Target: cyclic nucleotide-binding domain-containing protein from Nocardioides, MSRTRIDTLRRLAPFSGCSDKELRRLDSLLDQAEVPAGKQLTAVGQHGTQAFVIVEGAAEARIGERHLASFGPGDVIGEMALLDRRASRVATVVTTAPTTVLVMDPRSFESVMAQFPSVARHIATVLAQRLRLADTAPASELAG
Starting design: a 65-residue minibinder, MSDFEIKQLFERVVMLIGYGKGDREAYERLKRRLEEAPPDGIFRSLRRALLRVLDIQLDYIDRNQ

Predicted complex (target, then binder):
């Protein structure tokens, strides 16, 4: 694995606590996809089977026409459906630029969470952000 | 338990996990409190998600003893 690839992963918030050895292992567990602007990564009300980490590009969460949040490199999308398999998506997330994502299905997500405790701890901090907004508005419950 | 108390519990769980300062006993204590929280309502998915993250942390601790 090239040094550039390791540095790219390290700069993404979910992986910033990983050692070089952990980053090489982590990279072997993740798929990567290139998606155009306007691609729907999640749809409100659907049962999702994937979570995403943005490597480069941008996305936004919305309910109908209302904007809820903007996402960029390092942001995690869709983790709630993998953490709670009974959950449906709470927002629609659409790319707003050509976007590179790391993709996890339930099996790869389970492996990442089990093998990399610093990643799992980062996911907890993402949940904290969702919790702090949930009391004031249902629309503050964001995809991933 | 009131919605306010549930939210305070969840914030404590997130803080402990997120900063990585918990040991086995601390994680088990918070897990028991989460299990006692109402399993239904507006926080049901977040409760289940936090329980899963706690189990992952506990499993990691057990494997590295």
């Amino acid at each position: 694995m090239s040094r550039t690839r390791i540095d790219t992963l390290r700069r993404l918030a979910p992986f910033s606590g990983c050692s070089d050895k952990e980053l090489r292992r982590l990279d072997s567990l993740l798929d990567q996809a290139e998606v155009p602007a306007g691609k729907q990564l999640t749809a409100v009300g659907q049962h999702g089977t994937q979570a995403f980490v943005i490597v480069e590009g941008a996305a936004e969460a919305r309910i109908g026409e209302r904007h809820l949040a903007s996402f960029g490199p390092g942001d995690v999308i869709g983790e709630m459906a993998l953490l709670d398999r009974r959950a449906s998506r709470v927002a629609t997330v659409v790319t707003t630029a050509p976007t590179t994502v790391l993709v996890m299905d339930p099996r790869s997500f389970e492996s990442v969470m089990a093998q990399f405790p610093s990643v799992a701890r980062h996911i907890a901090t993402v949940l904290a952000q969702r919790l702090r907004l949930a009391d004031t508005a249902p629309a503050s419950e964001l995809a991933g | 338990m009131s919605d306010f108390e549930i939210k305070q519990l969840f914030e404590r769980v997130v803080m402990l996990i997120g900063y990585g300062k918990g040991d086995r006993e601390a994680y088990e204590r918070l897990k028991r409190r989460l299990e006692e929280a109402p399993p239904d309502g507006i926080f049901r998915s977040l409760r289940r998600a936090l329980l899963r993250v706690l189990d992952i942390q506990l499993d990691y601790i057990d494997r590295n003893q």

No binding was measured for any design here; every structure, contact and effect described below was computed by a structure prediction model.

## Variant 1: K7R

The first swap, K7R, scored about level with the starting design, so the working design stayed as it was. Position 7 is in the binder's first helix. There, Lys7 lay against the target's Leu131 and formed a salt bridge with the target's Asp135. Arg7 was modelled doing both of the same jobs. The likely reason for the tie is that both side chains are long and positively charged, so either can pair with an acid while its carbon chain covers a leucine.

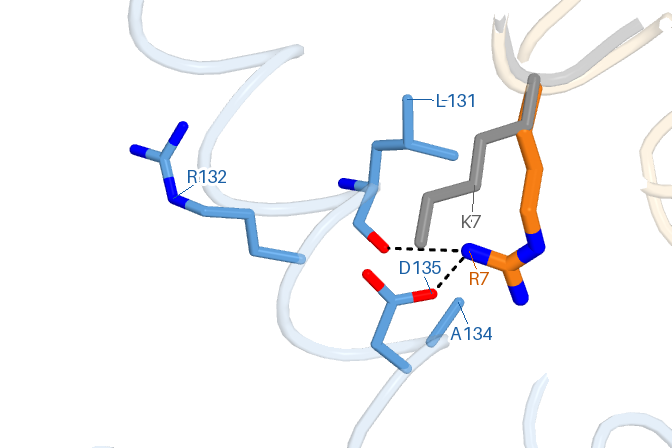
Close-up of K7R, with the old side chain in gray, the new one in orange and the target's residues, including Leu131 and Asp135, in blue. Each close-up shows one of several predicted models, with close polar atoms joined by dashes; the text goes by what most predictions agree on, which may be fewer bonds.

## Variant 2: F43I+R48Q

This variant paired F43I, in the loop before the third helix, with R48Q, within that helix. It ranked lower than the working design, which was kept. Phe43 had made only slight contact with the target's Leu131, and Ile43 sat against it more firmly. Arg48 had formed a salt bridge with the target's Asp84 and also touched Arg86, a residue of like charge. Gln48 still touched Asp84 but lost the salt bridge and the contact with Arg86. Glutamine carries no charge, which may explain the drop, though the pair was tested together and the blame cannot be assigned.

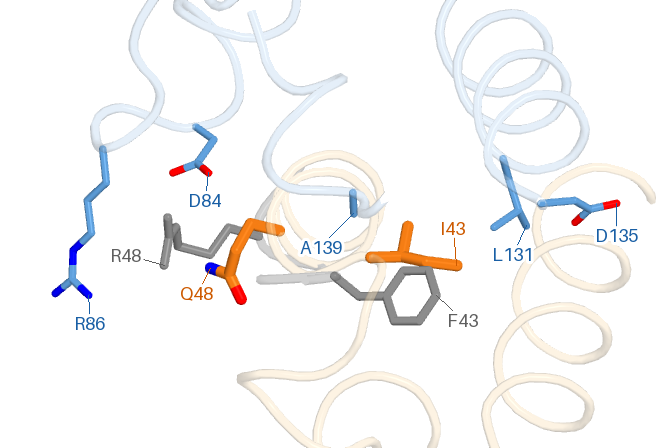
Close-up of F43I+R48Q, with the target's Asp84, Arg86 and Leu131 among the residues drawn.

## Variant 3: R52S

R52S was predicted to destabilize the complex, and it was not carried forward. Arg52, on the third helix, had reached the target's Leu82 with a hydrogen bond to its backbone while lying over the side chain of Leu83. Ser52 made a hydrogen bond to the backbone of Leu83 instead, but no longer covered that residue's side chain. One polar contact was thus traded for another, and the nonpolar contact was lost. Serine is probably too short to do both jobs, as the long arginine did.

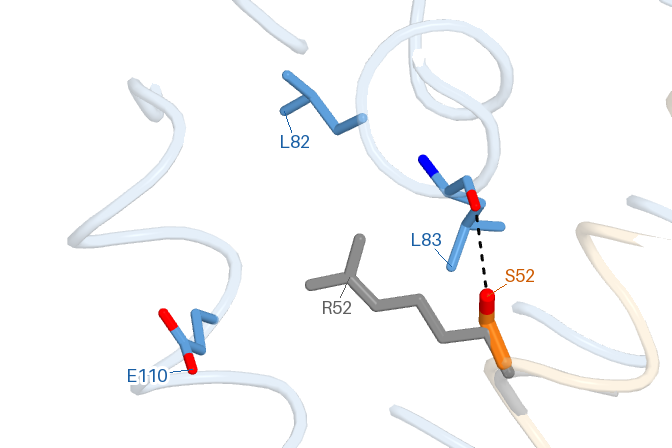
Close-up of R52S, with the target's Leu82, Leu83 and Glu110.

## Variant 4: V14I+G18I

Two swaps on the first helix, V14I and G18I, together scored far above the working design, and both were carried forward. Val14 had touched the target's Ala128; Ile14 reached Ala124 as well. Gly18, with no side chain to offer, had only grazed Arg121, Ala124 and Thr125, whereas Ile18 settled against Ala124 and Thr125. Ala49 on the third helix also picked up a contact with the target's Leu127. This stretch of the target is lined with small side chains, so added nonpolar bulk on the binder probably filled space that had been left open. The two swaps were not separated, so their shares are unknown.

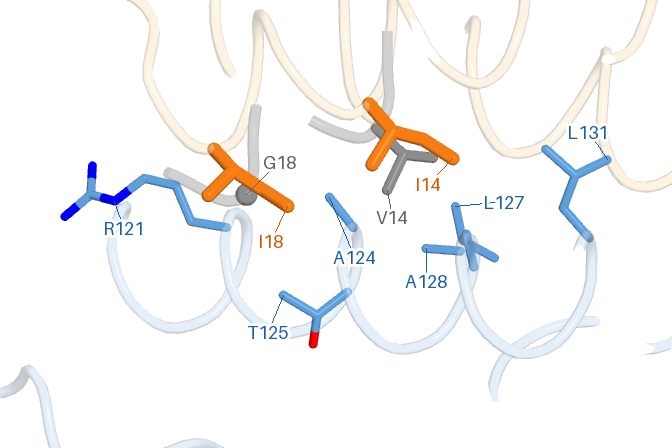
Close-up of V14I+G18I, with the target's Arg121, Ala124, Thr125 and Ala128 among the residues drawn.

## Variant 5: Y60E

Y60E ranked far lower than the working design, which did not change. Tyr60 sits toward the end of the third helix, where its aromatic ring lay against the target's Pro117. Glu60 was still modelled touching that proline, so the contact list alone does not show the damage. What changed was the character of the side chain: a ring suited to a nonpolar neighbor gave way to a charged acid that gains little from a proline. That is the likeliest reading of the large predicted loss.

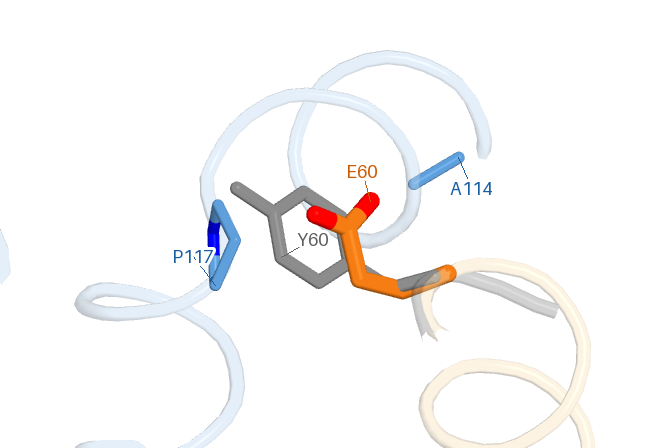
Close-up of Y60E, with the target's Ala114 and Pro117.

## Variant 6: S45K+R52V

This variant joined S45K and R52V, both on the third helix. It scored far below the working design and was set aside. Ser45 had made a hydrogen bond to the target's Asp84, and Arg52 had rested on Leu83. With the swaps in place, the model no longer settled on a trustworthy arrangement of the two proteins, so there are no new contacts to interpret. The result says that the pair was poorly tolerated, but not which member did the harm.

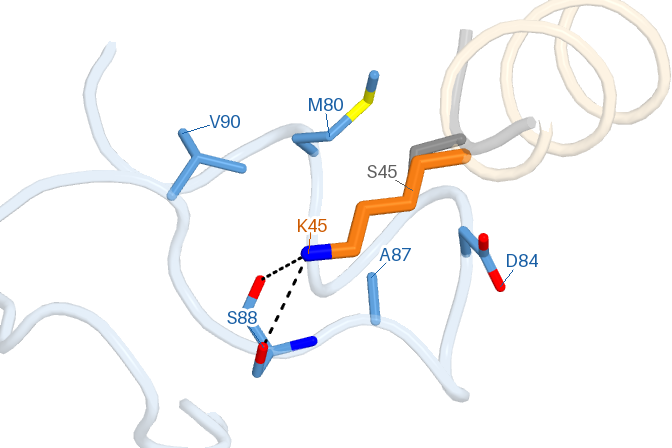
Close-up of S45K, with the target's Met80, Asp84 and Ala87 among the residues drawn.

## Variant 7: L50K

L50K was predicted to destabilize the complex strongly, and the working design was retained. Leu50, in the middle of the third helix, had been pressed against the target's Leu127. Lys50 instead formed a salt bridge with Asp135, and the whole binder shifted on the target. Lys7 lost its own salt bridge with Asp135, while Ile14 and Ile17 both came away from Ala124. New contacts appeared, among them Ile17 with Thr125 and Ile18 with Gln129, but they did not make up the difference. A charged side chain is a poor partner for a leucine, which probably made the original placement unfavorable.

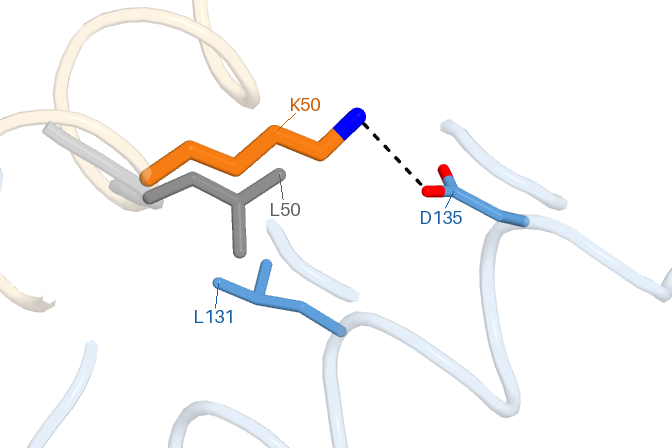
Close-up of L50K, with the old binder laid onto the new pose and the target's Leu131 and Asp135 drawn.

## Variant 8: K7E

K7E returned to position 7 and reversed its charge. It ranked lower than the working design and was not kept. Lys7 had touched the target's Leu131 and Asp135 and formed a salt bridge with the latter. Glu7 lost these favorable contacts and placed a negative charge near the negative Asp135. Repulsion between like charges is the natural explanation, and it fits with the earlier K7R swap, which kept the positive charge and cost nothing.

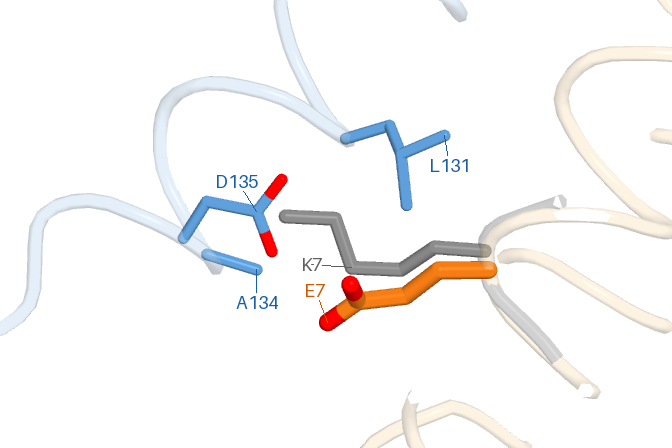
Close-up of K7E, with the target's Leu131, Ala134 and Asp135.

## Variant 9: A49L+Q57W

Here A49L and Q57W were tested together, both enlarging side chains on the third helix. The variant scored far below the working design, which stood. Ala49 had fitted against the target's Met80, Leu83 and Leu127, while Gln57 had only brushed Pro117, Ala120 and Arg121. The model gave no dependable placement for the altered binder, so the new contacts cannot be read. Ala49 already had three target neighbors, so a larger residue there may have been crowded, but Trp57 could equally have contributed.

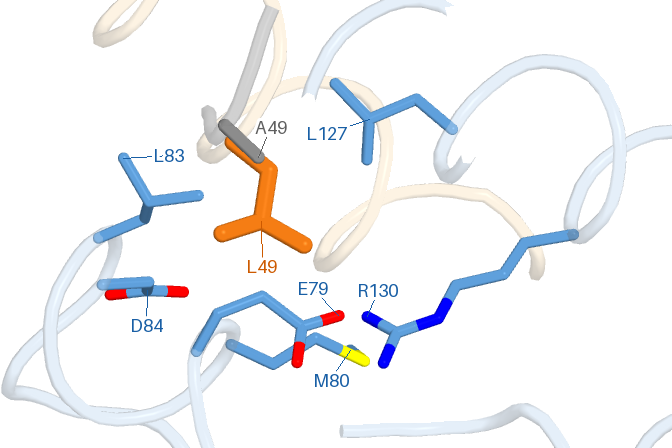
Close-up of A49L, with the target's Met80, Leu83 and Leu127 among the residues drawn.

## Variant 10: K7G+Q57M

K7G and Q57M together came out about even with the working design, so neither was adopted. Gly7 kept only a faint contact with the target's Leu131 and gave up the salt bridge with Asp135. Met57, on the third helix, gained a contact with Arg121 where Gln57 had made only light ones. The methionine may have offset a loss at position 7, or the salt bridge may be worth little in the prediction; this pair cannot tell the two apart. Compared with K7E, it does suggest that an opposing charge near Asp135 is worse than no side chain at all.

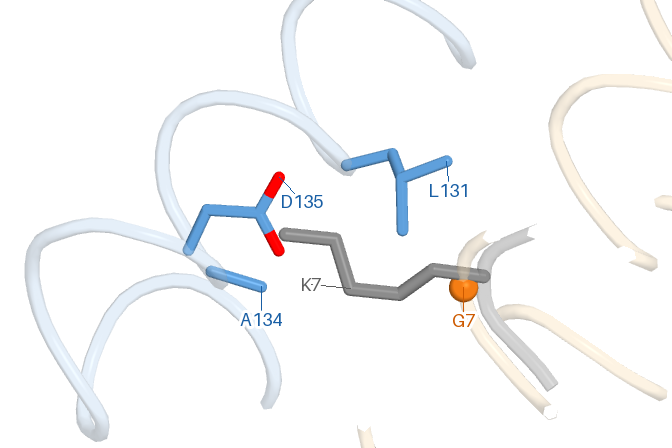
Close-up of K7G, with the target's Leu131, Ala134 and Asp135.

## Variant 11: L46Y

L46Y ranked far lower, and the working design went on without it. Leu46, near the start of the third helix, had touched four target residues: Met80, Leu127, Arg130 and Leu131. Tyr46 kept three of them and added a hydrogen bond to the backbone of Arg130, yet it lost Leu127. The binder's Ala49 and Leu50 lost their contacts with Leu127 too. Tyrosine is larger than leucine and carries a polar hydroxyl, so it probably fitted this nonpolar spot poorly and disturbed its neighbors. The extra hydrogen bond did not compensate.

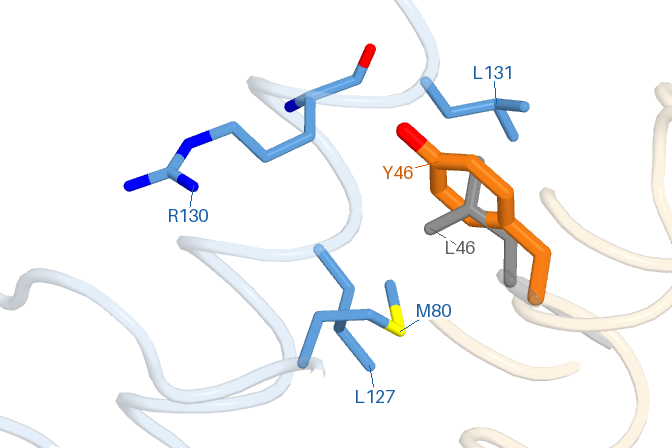
Close-up of L46Y, with the target's Met80, Leu127, Arg130 and Leu131.

## Variant 12: R48K

R48K was predicted to destabilize the complex, so Arg48 remained. The arginine had formed a salt bridge with the target's Asp84 and touched Arg86. Lys48 still touched Asp84, but without a salt bridge, and it lost Arg86. The binder's Arg44 formed a salt bridge with Asp84 instead, which did not restore the score. Since lysine has the same charge as arginine, charge alone does not seem to be enough here; the larger arginine head group probably suits the site better.

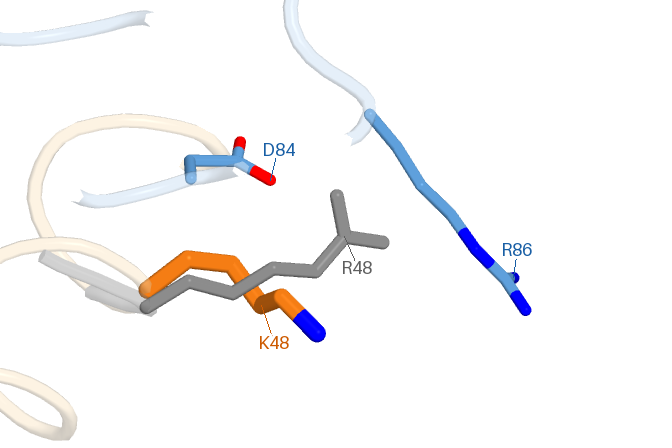
Close-up of R48K, with the target's Asp84 and Arg86.

## Variant 13: L50V+I56L

L50V and I56L, both conservative changes on the third helix, together scored far below the working design and were dropped. Val50 made only marginal contact with the target's Leu127, which Leu50 had covered properly. Leu56 kept Ile56's contact with Met113 and added Ala114. On contacts alone, the weakness lies at position 50, where valine is probably too short to reach. Without the single swaps, though, that remains a suspicion.

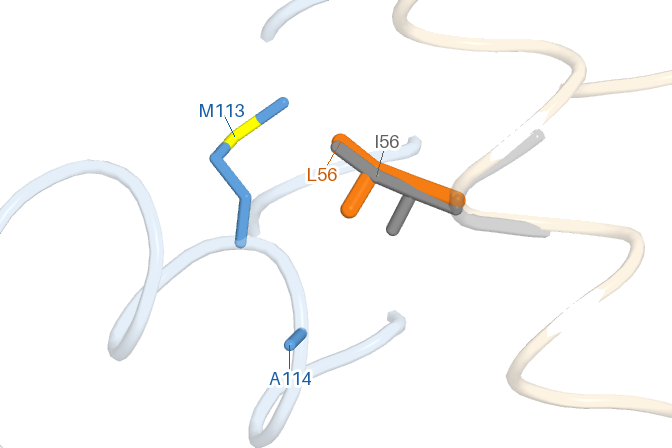
Close-up of I56L, with the target's Met113 and Ala114.

## Variant 14: S45M+L46M

S45M and L46M replaced two neighbors on the third helix. The pair ranked below the working design, which was kept. Ser45 gave up its hydrogen bond to the target's Asp84, and Met45 lay against Met80, Ala87 and Val90 instead. Met46 held Leu127, Arg130 and Leu131 but not Met80. Elsewhere, Phe43 lost Leu131 and Arg48 lost Arg86. The new nonpolar contacts at position 45 evidently did not pay for the losses. One plausible cause is that a polar partner for Asp84 was removed, but the two swaps were never separated.

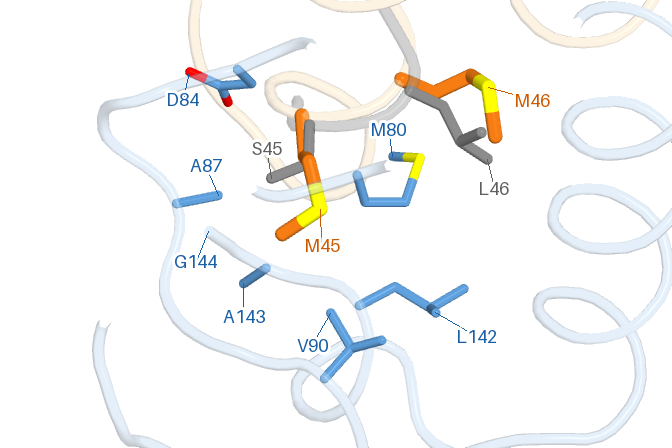
Close-up of S45M+L46M, with the target's Met80, Asp84, Ala87 and Val90 among the residues drawn.

## Variant 15: R48Y+L50A

R48Y joined with L50A scored far below the working design, and neither was carried forward. The pair removed Arg48, with its salt bridge to the target's Asp84, and Leu50, with its contact on Leu127. No reliable pose came out of the prediction, so the fate of each contact is unknown. Tyrosine lacks arginine's positive charge and alanine lacks most of leucine's bulk, so either change could have hurt.

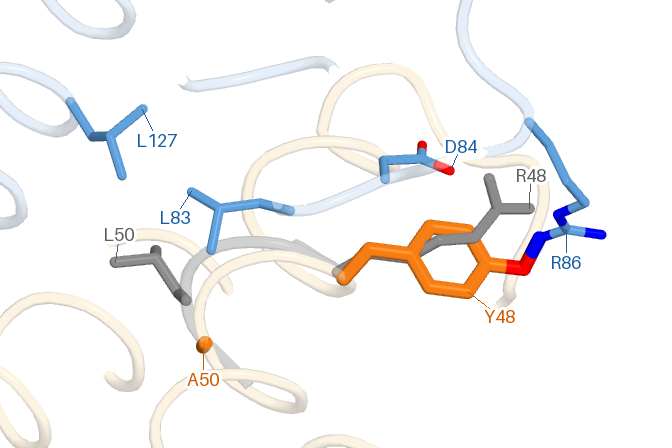
Close-up of R48Y+L50A, with the target's Leu83, Asp84, Arg86 and Leu127.

## Variant 16: F10L

F10L, on the first helix, was predicted to stabilize the complex, and Leu10 entered the working design. Phe10 had touched the target's Leu131, and Leu10 touched the same residue. The differences appeared elsewhere: Phe43 gained a contact with Ala134, and Arg52 formed a salt bridge with Glu110. The smaller side chain may have let the binder settle slightly differently, but the contacts at position 10 itself do not explain the gain.

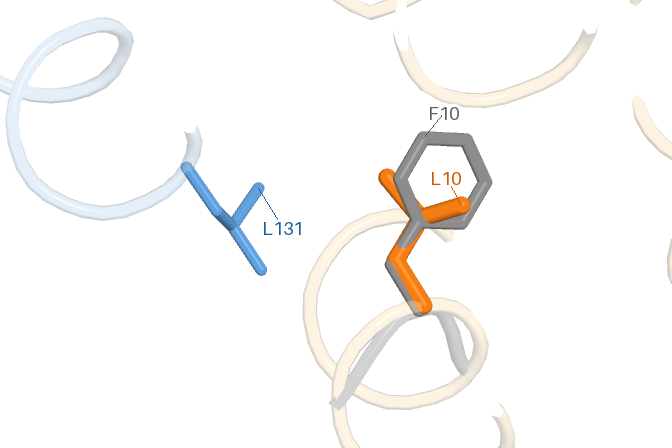
Close-up of F10L, with the target's Leu131.

## Variant 17: F4E+V53I

F4E, near the start of the first helix, was combined with V53I on the third. The variant ranked lower than the working design, so both swaps were discarded. Neither Phe4 nor Glu4 held any lasting contact with the target. Ile53 kept Val53's contact with Leu83 and added Met113, and Ile14 gained Leu127. The interface therefore looked slightly fuller while the score fell. The contacts do not account for this result, nor do they show which swap was responsible.

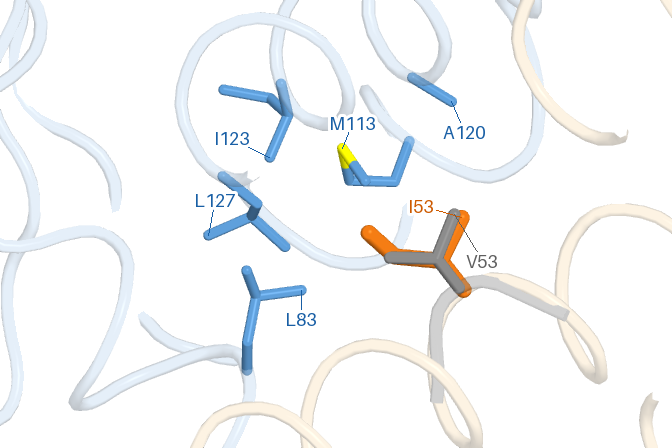
Close-up of V53I, with the target's Leu83 and Met113 among the residues drawn.

## Variant 18: K7R+D59R

K7R came back, this time with D59R on the third helix, and the pair scored about the same as the working design, which was left alone. Arg7 kept Leu131 and the salt bridge with Asp135, and added a hydrogen bond to the backbone of Leu131. Arg59 formed a salt bridge with the target's Glu110, which Asp59 had not touched. Against that, Val53 lost Leu83, Tyr60 lost Pro117 and Arg63 lost its hydrogen bond to the backbone of Ala114. Gains and losses seem to have roughly cancelled.

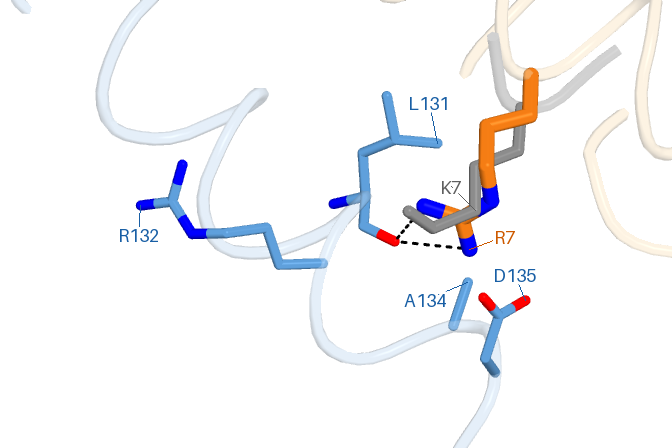
Close-up of K7R, with the target's Leu131, Arg132, Ala134 and Asp135.

The best design overall was therefore the starting sequence with V14I, G18I and F10L, and it ranked far above the start: MSDFEIKQLLERVIMLIIYGKGDREAYERLKRRLEEAPPDGIFRSLRRALLRVLDIQLDYIDRNQ

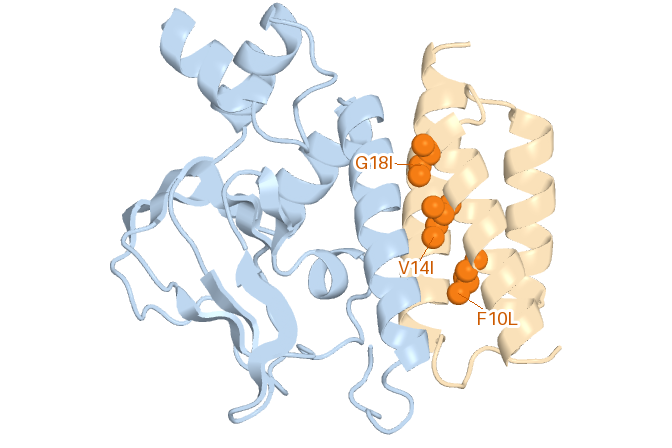
The whole final complex, with the target in pale blue, the binder in pale orange and the side chains that differ from the start as orange spheres.

## What this target wants from a binder

The predictions favor a binder that lays two helices over a largely nonpolar surface and places a few polar side chains around it. On the first helix, positions 14 and 18 favor isoleucine against Ala124, Thr125 and Ala128, although the two were only tested together. Position 10 favors leucine over phenylalanine, for reasons the contacts leave open.

On the third helix, leucines at 46 and 50 appear central. Tyrosine at 46 and lysine at 50 each cost a great deal alone, and every other replacement tried at either position came in a pair that also lost. Leu127 is the shared neighbor to keep covered with nonpolar side chains of the right size. Tyrosine suits position 60 beside Pro117, and glutamate does not.

Around this core, arginine is the best choice seen at 48, facing Asp84, and even lysine fell short. Arginine also did better than serine at 52, where its length can serve both Leu83 and nearby polar groups. Serine at 45 and alanine at 49 look worth keeping, with less certainty, because their replacements were always tested in company. Position 7 is more forgiving: lysine and arginine were equivalent, and glycine was tolerated alongside Q57M.

What to avoid is a negative charge near Asp135, a charged side chain against Leu127 or Pro117, and the assumption that one more contact means a better design. Several variants gained contacts and still ranked lower.